# Editing an antibody against a HypC-family chaperone

A tyrosine stood out on one strand of our site, among valines, leucines and a nearby lysine. It belonged to the target, a HypC/HybG/HupF family hydrogenase formation chaperone from Pseudomonadota, and the binder was an antibody Fv. Every structure and outcome here was computed, and none came from an assay.

The target: MCLAIPVQVKEVLPGEMARVTLDGVSKVISTALVDDVKPGDYLVLHVGYALAKIEPEEAERTLELIRQAAEGAAA

The starting design: VH: EVQLVQSGAEVKKPGESLRISCKGSGYISIYDLITWVRQMPGKGLEWMGRIDPSNSDTNYSPSFQGHVTISADKSISTAYLQWSSLKASDTAMYYCARVDGIFASGFDYWGQGTLVTVSS VL: DIQMTQSPSSLSASVGDRVTITCRASQSIGGGLNWYQQKPGKAPKLLIYAAASLESGVPSRFSGSGSGTDFTLTISSLQPEDFATYYCQQYDPSLTWTFGQGTKVEIK

In silico complex, binder last:
Amino acid sequence: MCLAIPVQVKEVLPGEMARVTLDGVSKVISTALVDDVKPGDYLVLHVGYALAKIEPEEAERTLELIRQAAEGAAA
Amino acid sequence: EVQLVQSGAEVKKPGESLRISCKGSGYISIYDLITWVRQMPGKGLEWMGRIDPSNSDTNYSPSFQGHVTISADKSISTAYLQWSSLKASDTAMYYCARVDGIFASGFDYWGQGTLVTVSS
Amino acid sequence: DIQMTQSPSSLSASVGDRVTITCRASQSIGGGLNWYQQKPGKAPKLLIYAAASLESGVPSRFSGSGSGTDFTLTISSLQPEDFATYYCQQYDPSLTWTFGQGTKVEIK
């Protein structure tokens, strides 16, 4: 099981796919499980598939929590 | 760079137990999964199962469920594949591979393989 | 369990030829398909992920296409170093991850 990580859509692609970014990393993932994906949307991923859209405020909160957990292990 | 280093080749007899290892080093994320792949001599690739080392959550191919055990020790970045009782049909090359647990952009880093030979 | 069927099982071609390998899934997998190259005695190498996305460092003569059940790997101009066996692999997280049986490419 992997942690669901929010990413931002940069480009919608044919075949129910999208190019997304997280921390400067850009990858193509499947949007087959989520309707009406648009550039700028935030998505929650699981193993290369988008599971849901989330609101930008909630996406940024989730990313901050993940960042803090990673830093807390070092601090 | 990410590296996966597997334990050395094994020669065993039917009925013996065996555990082989896959040690990760370099930039390994807590989101990464480790998968095991079998390749019998002269045959294709067969997915055996995967493990999330952070919580030991495992998934097996139906063909391998109950026949092998996949485990991990995250404190030493190591995944394991083990048999309680080997059969001659277990003779094969065994690979571990890393899977990005966020993007799942394929098995992008592979171990060098562990050859297991089981013969009487 | 999903079955992945590759065609052909093997082929021979000349340097410079366009080579096409197909992979069919027993049910729709969207774009959740990878392609790998394996040379004798070596671990497999990822070429294509998400059906059509080229992995970093892979020559541009390799391309992938398809979605749903039918997928294609194309080598636009076969090179001597492309002698290998090629595997497709589905990775839908709700399913087991399955490889095709492989396609052996021999250079004449």

Numbering runs sequentially along each chain, not by an antibody scheme. I call binder residues heavy or light; all others are the target's.

At the start, heavy CDR-H3 paired its backbone with target Val47 and Gly48, while light CDR-L3 gathered around target Tyr49.

## 1. Light G31T and Y49H

As a result of light G31T and Y49H, predicted affinity was lost. Light Gly31 had grazed target Met17, and light Tyr49, a framework residue, had rested against target Lys27. No reliable pose emerged, so either edit could have been responsible.

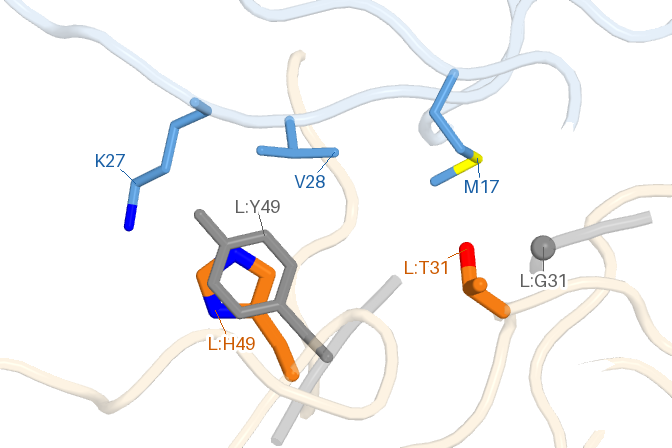
Light Y49H and G31T near target Met17, Lys27 and Val28, with old side chains gray, new ones orange and target residues blue. These views use one predicted model apiece and draw its polar contacts as dashes; the text goes by what most predictions agree on, which may be fewer bonds.

## 2. Heavy A104H and light Y49E

Seemingly, the heavy A104H, light Y49E variant had lower predicted affinity than the best design so far, still the original. Heavy Ala104 had sat against target Val47, where histidine may have been too bulky. Glutamate might have paired with target Lys27, but no dependable pose supported that idea.

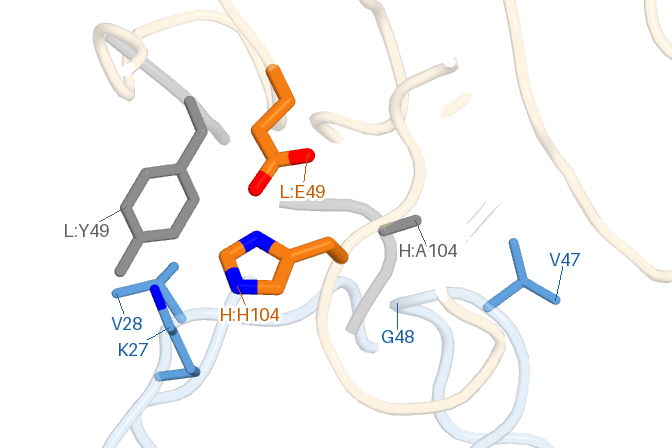
Heavy A104H and light Y49E near target Lys27, Val28, Val47 and Gly48.

## 3. Heavy D52A and G101T

With heavy D52A and G101T, modelled binding diminished, and the pose became uncertain. Heavy Asp52 had made no lasting contact, whereas heavy Gly101 had hydrogen-bonded to target Val47, backbone to backbone. A branched threonine may have disturbed that pairing.

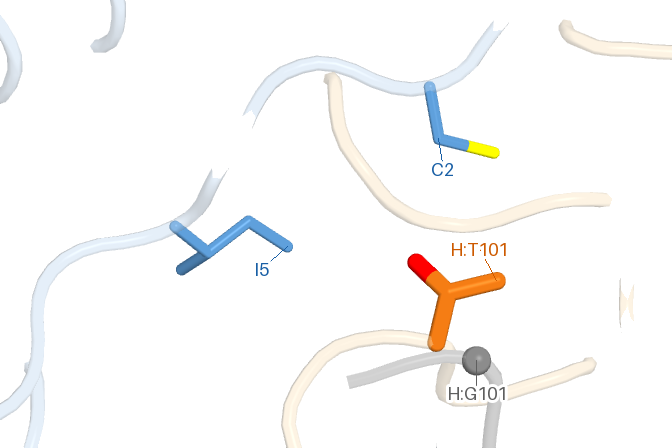
Heavy G101T near target Cys2 and Ile5.

## 4. Heavy Y31R and light G32M

Predicted affinity for the heavy Y31R, light G32M variant went up sharply, making it the best design so far. Light Gly32 had only brushed target Tyr49; methionine lay against Ser30, Gly48 and Tyr49, plausibly filling empty space. Light Asp92 gained a hydrogen bond to that tyrosine, though light Tyr49 left target Lys27.

Heavy Arg31 gave up its predecessor's packing on target Leu3 and Ile5 and found no steady partner. The contacts pointed to methionine, but neither edit was tested alone.

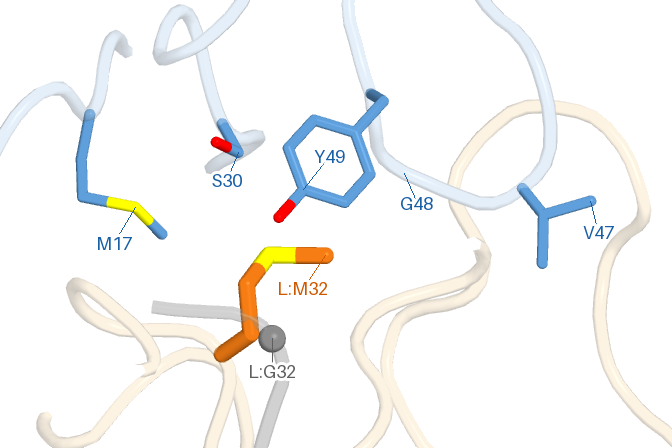
Light G32M near target Met17, Ser30, Val47, Gly48 and Tyr49.

## 5. Heavy S105W and light G31I

Heavy S105W and light G31I cost predicted affinity. Tryptophan traded serine's contact with target Lys27 for Val47, and isoleucine settled against target Met17 and Tyr49. But the pose shifted: heavy Gly101 and Ile102 lost their backbone bonds to Val47, and heavy Ile102 left Leu45. The new contacts apparently could not compensate.

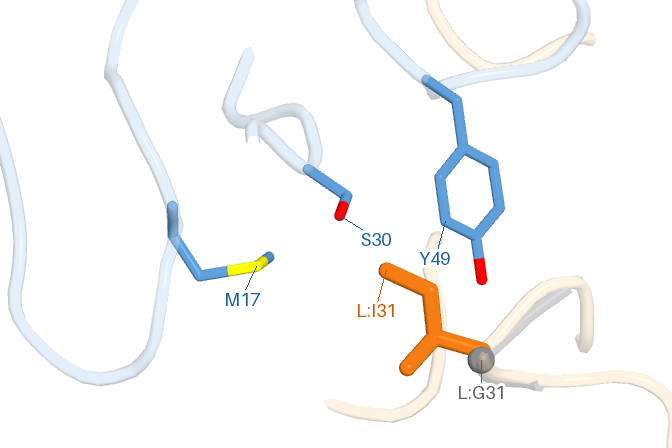
Light G31I near target Met17, Ser30 and Tyr49, with the old binder laid onto the new pose.

## 6. Light A50K and S53R

The light A50K, S53R variant's computed affinity was far lower, with no trustworthy pose. In CDR-L2, light Ala50 had pressed on target Val28 and light Ser53 had skimmed it. Long, charged side chains probably suited this nonpolar spot poorly.

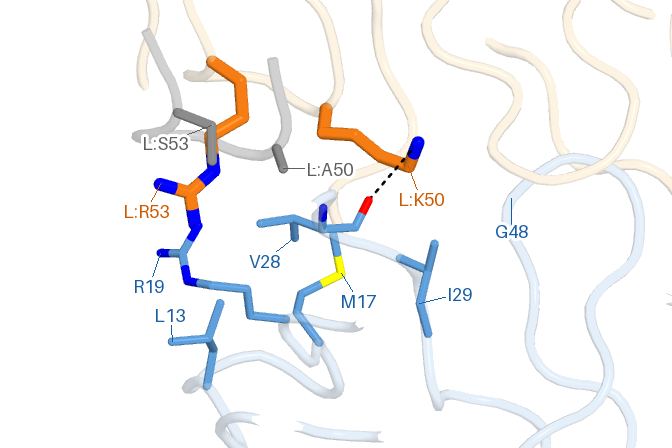
Light A50K and S53R near target Met17, Arg19 and Val28.

## 7. Heavy I102S and F103L

With heavy I102S and F103L, predicted binding was greatly diminished, and the complex could not be placed reliably. Heavy Ile102 had covered target Leu45 and bonded to the backbone of Val47 and Gly48; heavy Phe103 had touched Val7, Lys27 and Leu45. Both edits removed nonpolar bulk from a hydrophobic patch, serine most drastically.

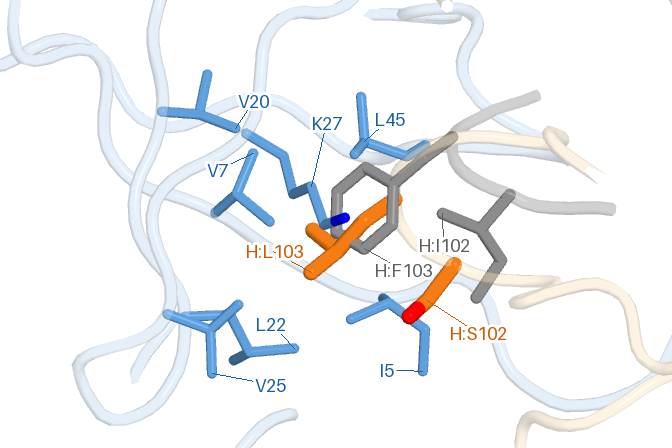
Heavy F103L and I102S near target Ile5, Val7, Leu22, Lys27 and Leu45.

## 8. Light A50G and P93Y

Predicted affinity for light A50G with P93Y stayed about the same, and the pair was left behind. Tyrosine added target His46 to proline's contacts with Val47 and Tyr49, while glycine surrendered Val28. Gains and losses may have cancelled.

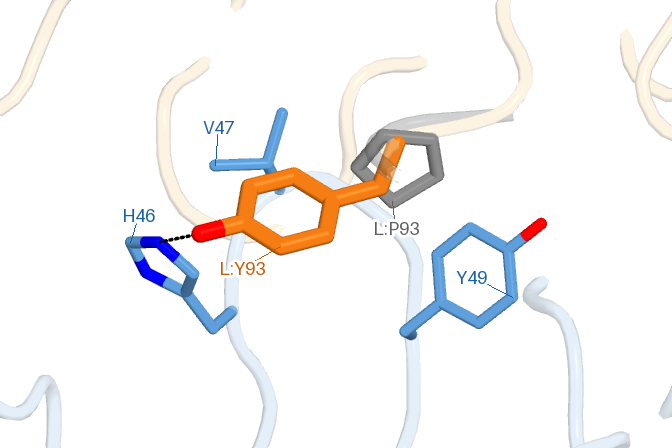
Light P93Y near target His46, Val47 and Tyr49.

## 9. Heavy F103L and light S53V

As a result of heavy F103L and light S53V, predicted affinity was gained, and both were carried forward. Valine packed against target Val28, a nonpolar match where serine had hardly reached. Leucine kept target Lys27 and exchanged Val7 and Leu45 for Leu22.

Heavy Arg31 now formed a salt bridge with target Asp23, heavy Ile102 reached Leu22, and light Tyr49 returned to Lys27, though light Asp92 lost its hydrogen bond. Leucine's acceptance here cast suspicion on the serine in step 7.

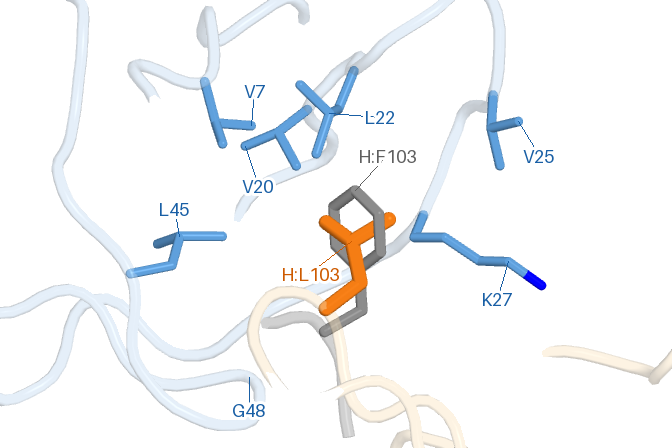
Heavy F103L near target Val7, Leu22, Lys27 and Leu45.

## 10. Heavy L103M and light Y49F

The heavy L103M, light Y49F variant had much lower predicted affinity and no convincing pose. Light Tyr49 had lain against target Lys27 and Val28 and hydrogen-bonded to the Val28 backbone. Phenylalanine lacks the hydroxyl for that bond, a plausible cause, although methionine could also have unsettled heavy Leu103's place against Leu22 and Lys27.

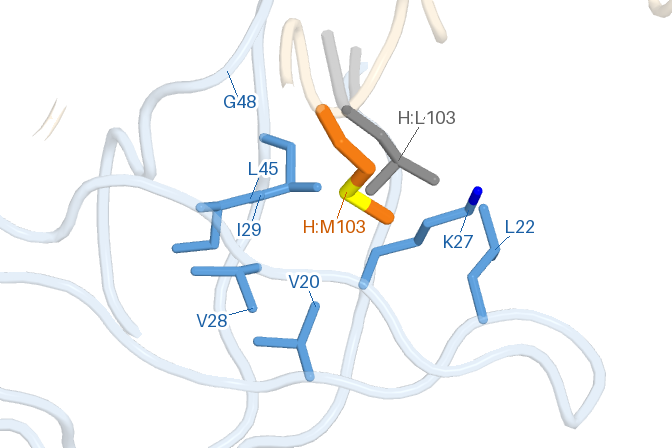
Heavy L103M near target Leu22, Lys27, Ile29 and Leu45.

## 11. Light D92G

With light D92G alone, modelled binding was enhanced, giving a new best design so far. Both aspartate and glycine merely grazed target Tyr49, and light Pro93 lost its contact with Val47, so the contacts did not explain the gain. Perhaps shedding an unpaired charge or loosening the loop helped.

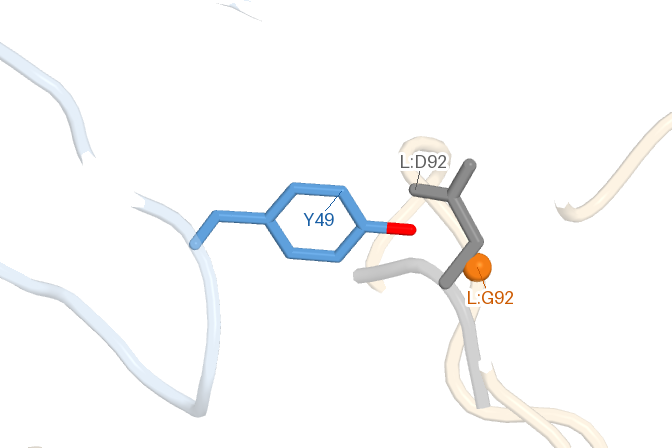
Light D92G beside target Tyr49.

## 12. Light P93I

Predicted affinity for light P93I stayed roughly level, so proline remained. Isoleucine kept the packing on target Tyr49, added a hydrogen bond to it through the binder's backbone, and reached Leu33. Those extra contacts brought no evident benefit.

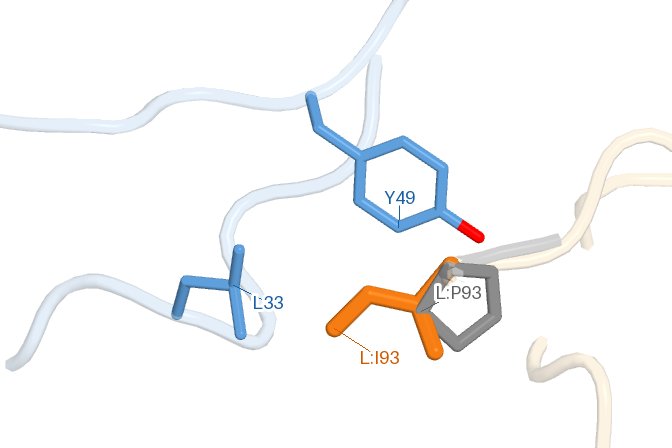
Light P93I near target Leu33 and Tyr49.

## 13. Heavy L103F

On restoring phenylalanine with heavy L103F, predicted affinity was neither gained nor lost, and leucine stayed. The ring touched target Val7, Val20, Lys27 and Leu45, and its backbone bonded to Gly48. In exchange, the contacts with target Leu22 and the Asp23 salt bridge disappeared. The two arrangements seemed equivalent, suggesting that light Val53 had supplied the gain in step 9.

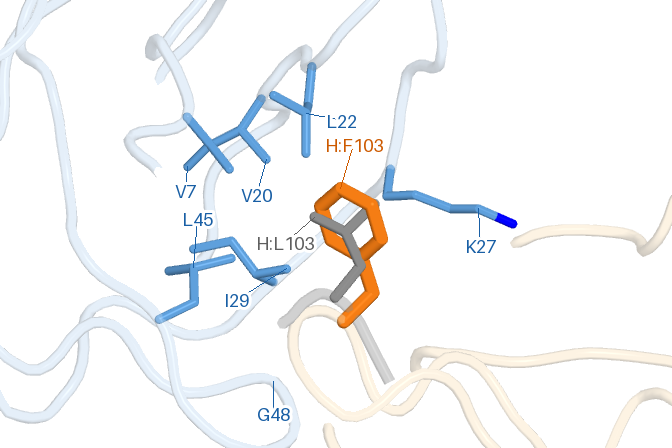
Heavy L103F near target Val7, Val20, Leu22, Lys27, Leu45 and Gly48.

## 14. Heavy I102G

The heavy I102G variant's computed affinity was far below that of the best design so far. Isoleucine had nestled among target Ile5, Leu22 and Leu45. Glycine scarcely reached Ile5 and Leu45, and the backbone bonds to Val47 and Gly48 vanished, as did heavy Arg31's salt bridge. The side chain probably both filled the patch and steadied the backbone, consistent with step 7.

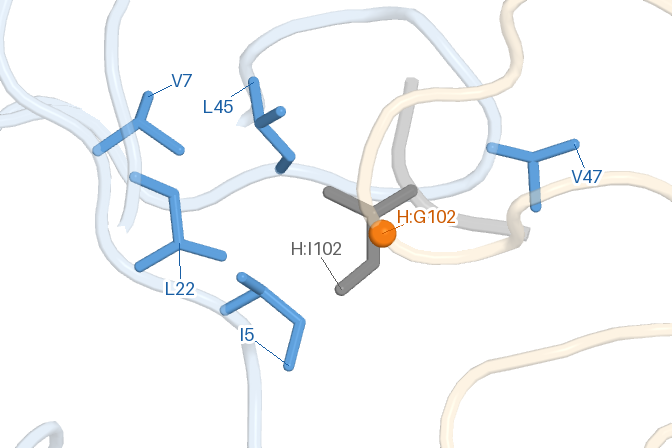
Heavy I102G near target Ile5, Leu22, Leu45 and Val47.

## 15. Light P93I and L95A

With light P93I and L95A, modelled binding was broadly preserved, and neither edit was kept. Isoleucine again met target Leu33 and Tyr49, while alanine dropped leucine's contacts with Val47 and Tyr49. Since P93I alone had been neutral, light Leu95 seemed to contribute little.

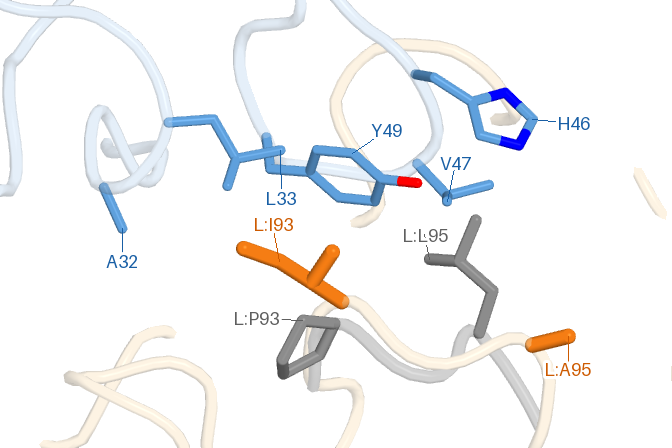
Light P93I and L95A near target Leu33, Val47 and Tyr49.

## 16. Heavy D52F and G101S

Predicted affinity for heavy D52F with G101S hardly moved, so the best design so far stood. Heavy Asp52 had brushed target Cys2, and phenylalanine found no stable partner. Serine retained the backbone bond to Val47, suggesting that a small, unbranched side chain fitted there.

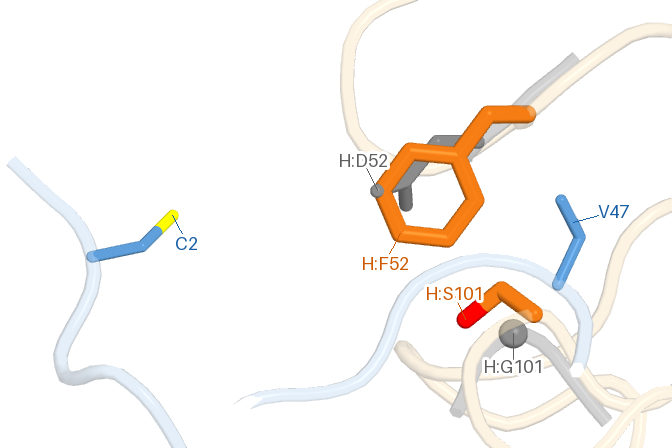
Heavy G101S and D52F near target Cys2 and Val47.

## 17. Heavy D100N and L103I

As a result of heavy D100N and L103I, predicted affinity fell. Asparagine lost aspartate's faint touch on target Val47. Isoleucine kept Leu22 and Lys27 and added Ile29, but heavy Ser105 and light Tyr49 left Lys27, and heavy Arg31 left Leu22. Either the altered branching or the lost charge may have disturbed the loop.

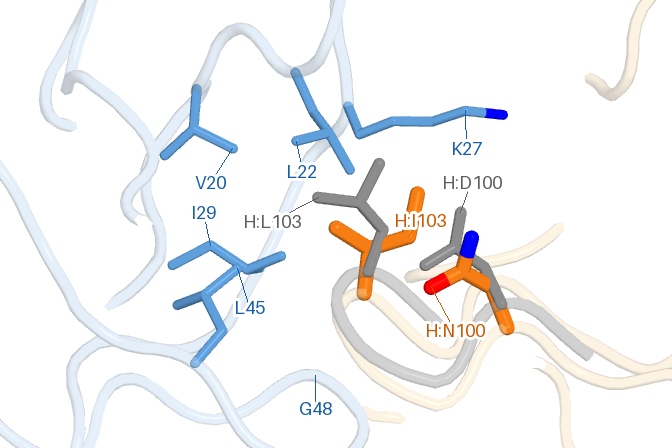
Heavy L103I and D100N near target Leu22, Lys27 and Ile29.

## What this target wants

The best design overall came from step 11, carrying heavy Y31R and F103L with light G32M, S53V and D92G. Its modelled interface was confident, and its predicted binding far exceeded the start's.

The final design: VH: EVQLVQSGAEVKKPGESLRISCKGSGYISIRDLITWVRQMPGKGLEWMGRIDPSNSDTNYSPSFQGHVTISADKSISTAYLQWSSLKASDTAMYYCARVDGILASGFDYWGQGTLVTVSS VL: DIQMTQSPSSLSASVGDRVTITCRASQSIGGMLNWYQQKPGKAPKLLIYAAAVLESGVPSRFSGSGSGTDFTLTISSLQPEDFATYYCQQYGPSLTWTFGQGTKVEIK

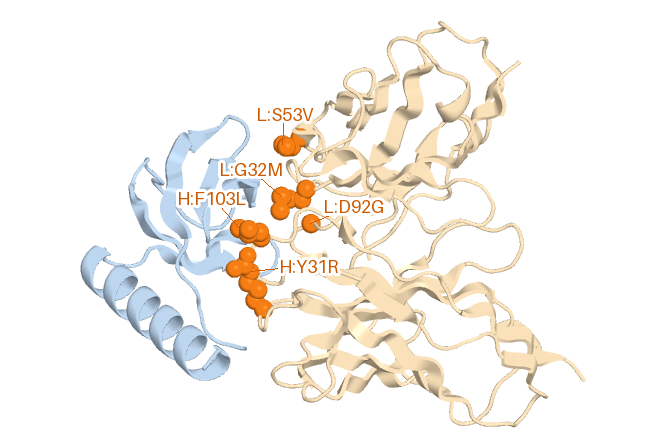
The final complex, target pale blue and binder pale orange, with side chains that differ from the start as orange spheres.

The predictions favored a CDR-H3 whose backbone paired with target Val47 and Gly48. Heavy Ile102 was the clearest anchor, covering Ile5, Leu22 and Leu45. Beside it, heavy 103 accepted leucine or phenylalanine, and heavy 101 glycine or serine. The salt bridge from heavy Arg31 to target Asp23 appeared optional.

On the light chain, they favored Met32 against target Tyr49, small nonpolar residues at 50 and 53 against target Val28, and glycine at 92. Light Tyr49 looked worth keeping, though every replacement came with a second edit. Light 93 and 95 were tolerant.

Above all, the predictions argued against shrinking heavy Ile102. With less certainty, since the edits came in pairs, they also disfavored long positive side chains near target Val28 and added bulk at heavy 104, heavy 105 or light 31.